Side-chain swaps in a nanobody against a guanosine-3',5'-bis(diphosphate) 3'-pyrophosphohydrolase

The starting design is a 114-residue nanobody that sits on its target, guanosine-3',5'-bis(diphosphate) 3'-pyrophosphohydrolase from Undibacterium, mainly through CDR2 and nearby framework residues. All structures and changes in binding are computed predictions, and none is confirmed by measurement.

Target sequence: MSTLEKALATASQAHAGRIGEDGEAEVLHPIRVMLRLSDDEERQTALLHDTIEDGGMTAIELRAAGFSERIIEAVETLTGRPNETYDDYIRRVLLVPLAARVKRADVEEHASVVAQMPVNAEQQERMGNYERARIALSQA

Starting design: QVQLVESGGGLVQAGGSLRLSCAASGSIIKNSNTGWYRQAPGKQRELVAAIKWHGGIRYADSVKGRFTLSRDNAKNTVYLQMNSLKPEDTAVYYCNVKKGANYWGQGTQVTVSS

Predicted complex (target, then binder):
């Protein structure tokens, strides 16, 4: 049985020693996403959602740590694939309700950070991606 | 056949600046996980800075506020602006691109004298 505290410890370890684009510790992003949610399973998923993509963990390691198959499936769903457009990624995420609810919070958090950054072509493209994602995820 | 060519390394005094470039021979920089790693003698290779396939940027804590990663998709190139260099930044710097496959450059030496 997994706990919120176990997810927090796992995320803290996986993200240790890195700084996000806002100049804060990398782990603060999944924490802020988690704080946008109230459901325990959603909160655990939010804390873990980048542990595979950024944290160097595997689904096998998450399972060994005691996380449920529902949480692991959602984290795997939330992990990007190299040959996927952002829009196709969001369409795939929408097929897994737990992942979709976490991604909605994640997009809101990313959009809030990018909105405070200097504007350039990359940031404009990102905001477009987040705006389309927010619309798609609100209809789920 | 994707090849990554690093440039911009060298010897610099502490407090100085360098700008590293990584040019890819294929059109692989856009929508990829791209970044810089470094390896000092006797140490494991570590992340310095990376941009994720959807655009988010990550930095090692040790380079916070001193290094800036940027990407030019039209030129198929990624850059690392390194300011306020310290002797502890001395390492071989490697470009990395992951897009279906994982590609590494041969590395460029950065040496920061005290």
């Amino acid at each position: 049985m997994s706990t919120l505290e176990k997810a927090l410890a796992t995320a803290s370890q996986a993200h240790a020693g890195r700084i996000g684009e806002d100049g804060e510790a990398e782990v603060l992003h999944p924490i802020r996403v988690m704080l946008r949610l109230s459901d325990d399973e959603e909160r655990q998923t939010a804390l873990l959602h980048d542990t595979i993509e950024d944290g160097g963990m595997t689904a096998i390691e998450l399972r060994a740590a005691g996380f449920s198959e529902r949480i692991i499936e959602a984290v795997e769903t939330l992990t990007g694939r190299p040959n996927e457009t952002y829009d196709d990624y969001i369409r795939r995420v929408l097929l897994v309700p737990l992942a979709a609810r976490v991604k909605r919070a994640d997009v809101e958090e990313h959009a809030s950070v990018v909105a405070q950054m200097p504007v350039n072509a990359e940031q404009q493209e990102r905001m477009g991606n987040y705006e389309r994602a927010r619309i798609a995820l609100s209809q789920a | 056949q994707v090849q990554l060519v690093e440039s911009g390394g060298g010897l610099v005094q502490a407090g100085g600046s360098l700008r590293l470039s990584c040019a890819a021979s294929g059109s692989i920089i856009k929508n990829s996980n791209t970044g810089w790693y470094r390896q000092a003698p006797g140490k494991q290779r570590e992340l310095v800075a990376a941009i994720k396939w959807h655009g988010g940027i990550r930095y090692a804590d040790s380079v916070k506020g001193r290094f800036t990663l940027s990407r030019d998709n039209a030129k198929n190139t990624v850059y690392l602006q390194m300011n306020s260099l310290k002797p502890e930044d001395t390492a071989v710097y490697y470009c990395n691109v992951k897009k279906g496959a994982n590609y590494w450059g041969q590395g460029t030496q950065v040496t920061v004298s005290s």

Numbering is sequential along each chain and follows no antibody scheme. The binder's Lys52 and Arg58 face the target's acidic Glu26, Asp50 and Asp54, while its Trp53 and His54 lie against target Tyr86. Binder Ile57, Tyr59 and Asp61 make backbone hydrogen bonds with target Glu21, Ile19 and Gly17, respectively, and binder Arg71 forms a salt bridge with target Glu122. Each variant is compared with the parent, the best design up to that point.

If Gly55→Val is made in CDR2, predicted binding falls sharply. The glycine only grazes the target's Glu21, Glu122 and Arg126, and with valine the complex cannot be modelled reliably. The branched side chain may lack room, or the loop may need a backbone conformation that glycine alone adopts easily.

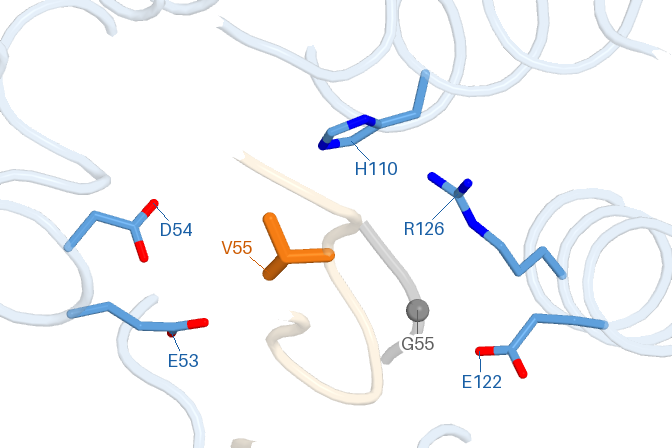
Gly55→Val laid onto the parent's pose near target Glu53, Asp54, His110, Glu122 and Arg126, with the old side chain gray, the new one orange and target residues blue. Only one of the repeated predictions is pictured each time, with dashes for its possible hydrogen bonds; the description keeps to bonds found in a majority of the models.

Assessed next, Arg58→Glu in CDR2 is predicted to underperform the parent by a wide margin. The arginine forms a salt bridge with target Glu26, rests against target Asp54 and hydrogen-bonds to its backbone, although it also lies near the like-charged target Arg18. The variant has no dependable placement, plausibly because it brings a negative charge to an acidic patch.

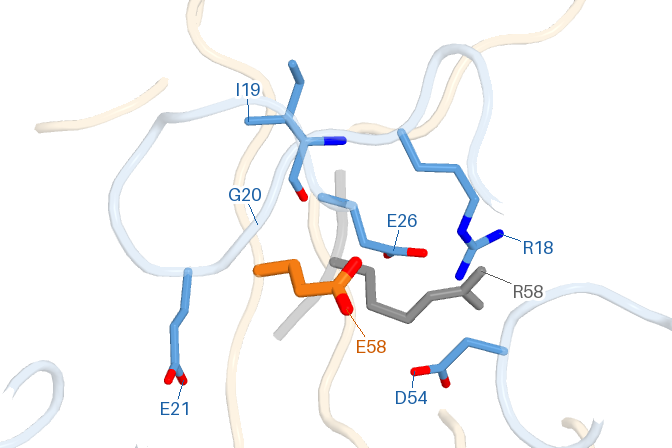
Arg58→Glu with target Arg18, Ile19, Gly20, Glu21, Glu26 and Asp54.

With Asn102→Glu in CDR3, the binder is expected to bind the target more tightly. Neither side chain makes a lasting contact with the target, so the contacts do not explain the gain. This variant becomes the parent.

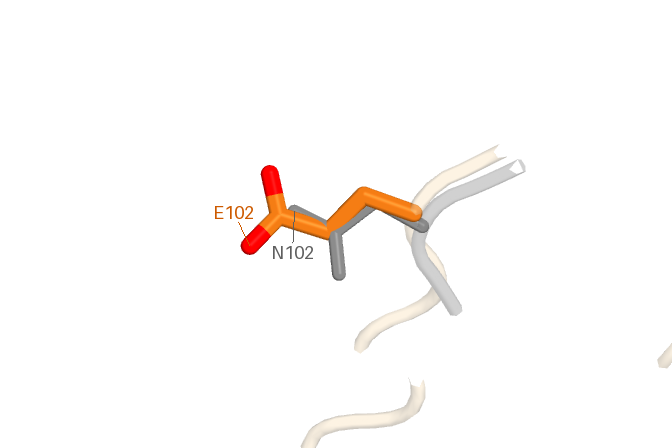
Asn102→Glu, with no target residue close enough to be drawn.

Arg58→Leu, placed in this parent, shifts predicted binding unfavorably. Leucine still lies against target Glu26 but cannot make arginine's salt bridge or its hydrogen bond to target Asp54. Binder Asp61 also loses its packing against target Gly17. Hydrophobic contact appears to be a poor substitute for charge pairing here.

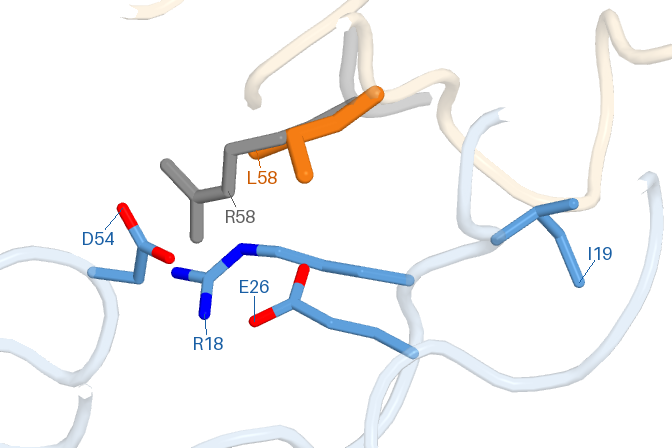
Arg58→Leu with target Arg18, Ile19, Glu26 and Asp54.

If Arg58→Tyr is made instead, predicted binding drops steeply. No trustworthy arrangement of the complex emerges, so the new contacts are unknown. A rigid, neutral ring probably cannot match the reach and charge that arginine offers target Glu26 and Asp54.

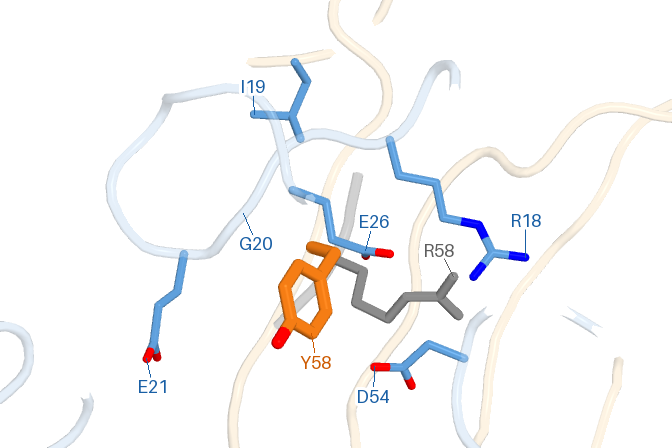
Arg58→Tyr with target Arg18, Ile19, Gly20, Glu21, Glu26 and Asp54.

On assessment, Gly55→Tyr falls far short of the parent in predicted binding. Glycine's light contacts give way to a complex whose geometry is uncertain. Valine and tyrosine differ greatly, so their shared outcome suggests that this position has little tolerance for a side chain.

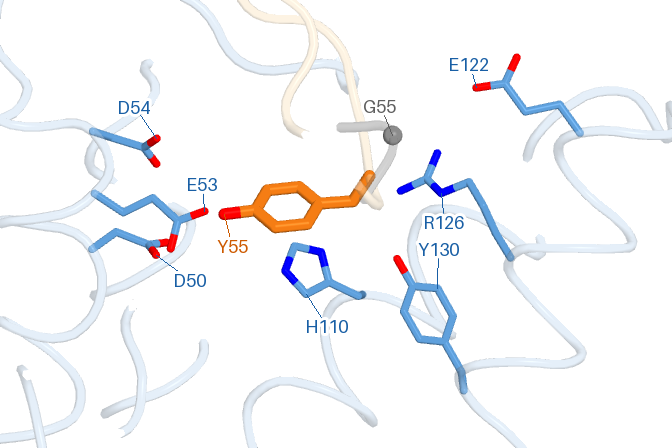
Gly55→Tyr with target Asp50, Glu53, Asp54, His110, Glu122, Arg126 and Tyr130.

With Gly56→Leu in CDR2, the binder is predicted to bind less tightly. Glycine just brushes target Glu21 and Arg126, whereas leucine presses against target Glu21 and His110, and binder Lys52 gains a salt bridge with target Glu53. The added contacts may be outweighed by the cost of fitting a bulky, nonpolar group into polar surroundings.

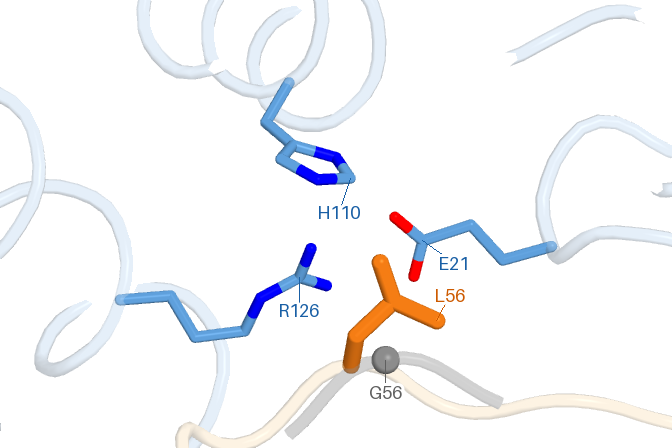
Gly56→Leu with target Glu21, His110 and Arg126.

Arg58→Glu, now placed in the parent carrying Glu102, again shifts predicted binding strongly for the worse. Arginine's links to target Glu26 and Asp54 are removed, and the binder finds no convincing position. The repeat is consistent with repulsion from the acidic patch.

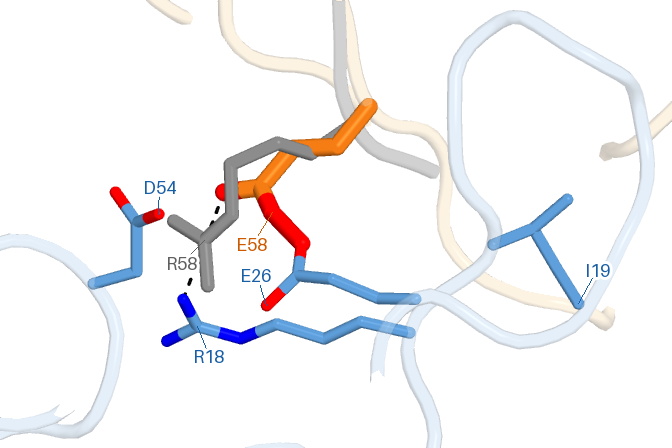
Arg58→Glu with target Arg18, Ile19, Glu26 and Asp54.

If Trp53→Phe is made in CDR2, predicted binding goes down. Tryptophan hydrogen-bonds to target Glu53 and nestles against target Gly80, Tyr86 and Tyr89. Phenylalanine keeps the Gly80 and Tyr89 contacts but loses Tyr86 and, lacking a ring NH, the hydrogen bond. These losses may contribute to the decline.

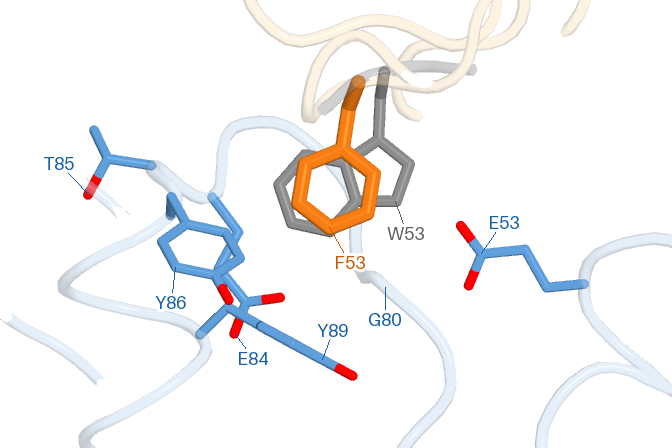
Trp53→Phe with target Glu53, Gly80, Glu84, Thr85, Tyr86 and Tyr89.

When assessed, Gly56→Ser is predicted to outperform the parent. Like glycine, serine only skims target Glu21 and Arg126, but binder Lys52 gains the salt bridge with target Glu53, and the backbone of binder Ile57 gains a further hydrogen bond to target Glu21. Leucine also produces that salt bridge, so it cannot alone account for the improvement. A small polar residue may steady the loop without crowding it. Ser56 is carried forward with Glu102.

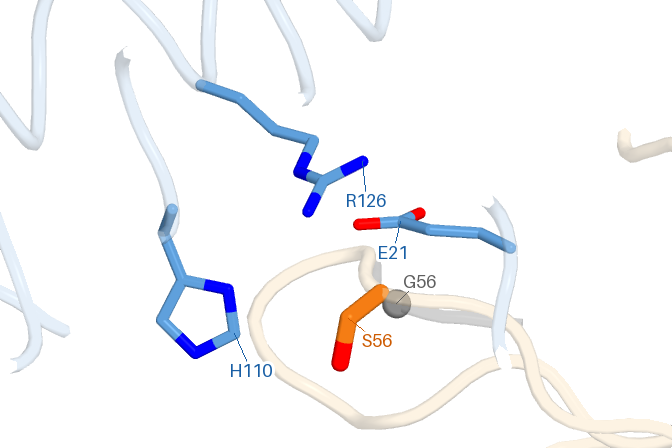
Gly56→Ser with target Glu21, His110 and Arg126.

With Ile51→Tyr in CDR2, the binder is expected to hold the target more firmly. Both residues make only marginal contact with target Glu122, but framework Asn73 of the binder now hydrogen-bonds to that glutamate. The benefit may therefore be indirect, with the larger ring adjusting its neighbors. Tyr51 joins the parent.

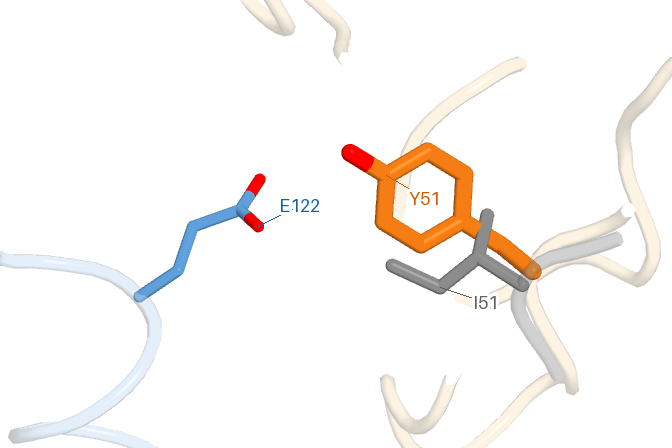
Ile51→Tyr with target Glu122.

Trp53→Leu, placed in the updated parent, leaves predicted binding about where it was. Leucine keeps target Gly80 and reaches target Arg81, but gives up tryptophan's contacts with target Glu53, Tyr86 and Tyr89. Elsewhere in the binder, Lys52 loses its hold on target Glu53, and Lys64 its hydrogen bond to target Gly23. Meanwhile, binder His54 settles against target Tyr89, and Arg58 against target Arg18. This repacking may offset the losses, so tryptophan's hydrogen bond seems dispensable, although the parent differs from the one used for phenylalanine. Trp53 stays.

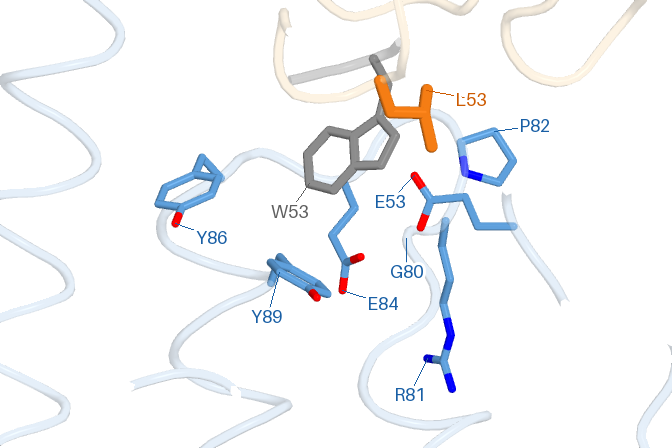
Trp53→Leu with target Glu53, Gly80, Arg81, Pro82, Glu84, Tyr86 and Tyr89.

If Ile57→Phe is made in CDR2, predicted binding weakens greatly. Phenylalanine keeps the backbone pairing with target Glu21 and adds ring contacts with target Glu21 and Glu122, but the rest of the loop rearranges. Binder Lys52 loses its salt bridge with target Asp50 and its packing against target Asp54. Binder Trp53 picks up target Glu84 and Thr85 and cedes its hydrogen bond with target Glu53 to binder His54. The ring seems to push CDR2 out of its preferred seat.

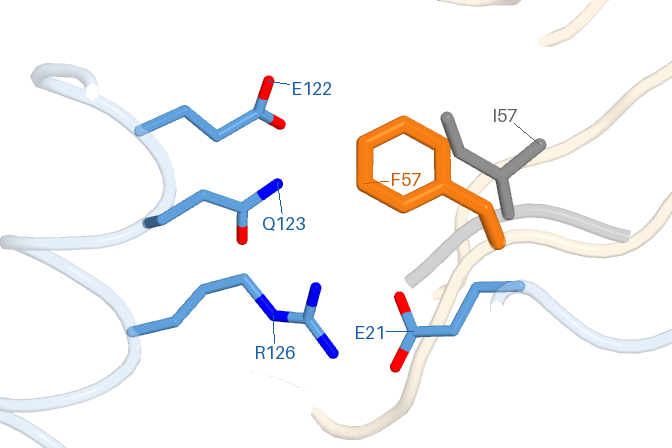
Ile57→Phe with target Glu21, Glu122, Gln123 and Arg126.

Assessed in turn, Tyr59→Lys in CDR2 is predicted to perform like the parent. The backbone hydrogen bond with target Ile19 survives and lysine adds packing against that residue, while binder Ile57 loses its extra hydrogen bond to target Glu21. This position apparently contributes mainly through its backbone. Tyr59 is retained.

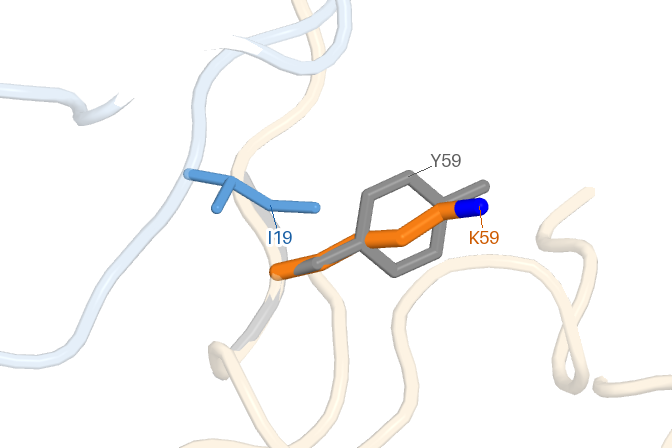
Tyr59→Lys with target Ile19.

With Gly100→Tyr in CDR3, the binder is expected to bind much as before. Glycine lightly touches target Pro82 and Asn83, and tyrosine leans on Asn83. Extra contact with this polar loop seems to add little, and the swap is not kept.

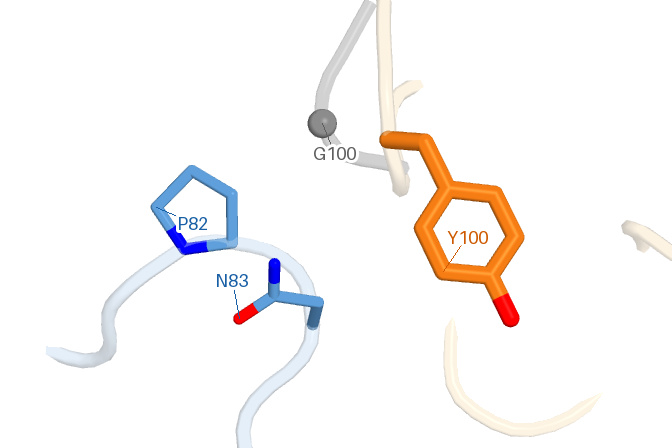
Gly100→Tyr with target Pro82 and Asn83.

The best design overall carries Ile51→Tyr + Gly56→Ser + Asn102→Glu and is predicted to bind far better than the starting design. Its interface is modelled with confidence and also includes a salt bridge between binder Lys30 in CDR1 and target Glu125.

Final design: QVQLVESGGGLVQAGGSLRLSCAASGSIIKNSNTGWYRQAPGKQRELVAAYKWHGSIRYADSVKGRFTLSRDNAKNTVYLQMNSLKPEDTAVYYCNVKKGAEYWGQGTQVTVSS

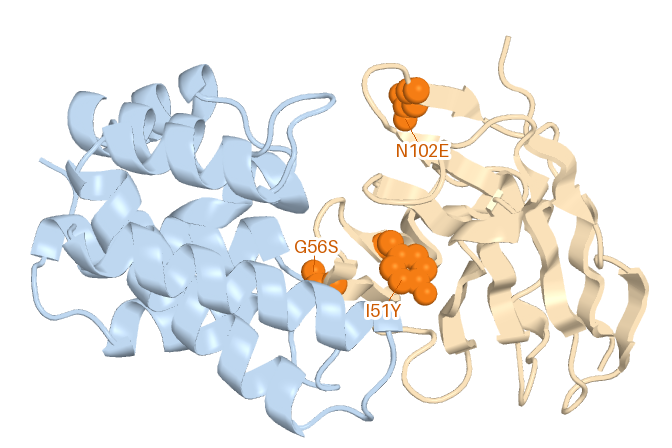
The whole final complex, with the target pale blue, the binder pale orange and the side chains that differ from the start as orange spheres.

For this target, the predictions favor an interface carried by CDR2, with positive charge facing the acidic surface: binder Lys52 against target Asp50, Glu53 and Asp54, and binder Arg58 against target Glu26 and Asp54. They also favor keeping the backbone pairing of binder positions 57, 59 and 61 with the target loop from Gly17 to Glu21. In the binder, glycine suits position 55, small polar serine 56, isoleucine 57 and tyrosine 51, with Arg71 and Asn73 engaging target Glu122. Tryptophan suits position 53, where leucine is also tolerated, and glutamate helps at 102 for reasons the contacts do not reveal. Positions 59 and 100 accept the swaps tried without clear gain. The predictions argue against acidic or neutral replacements for Arg58, phenylalanine at 53, and added bulk at 55 to 57, even where that bulk makes new contacts.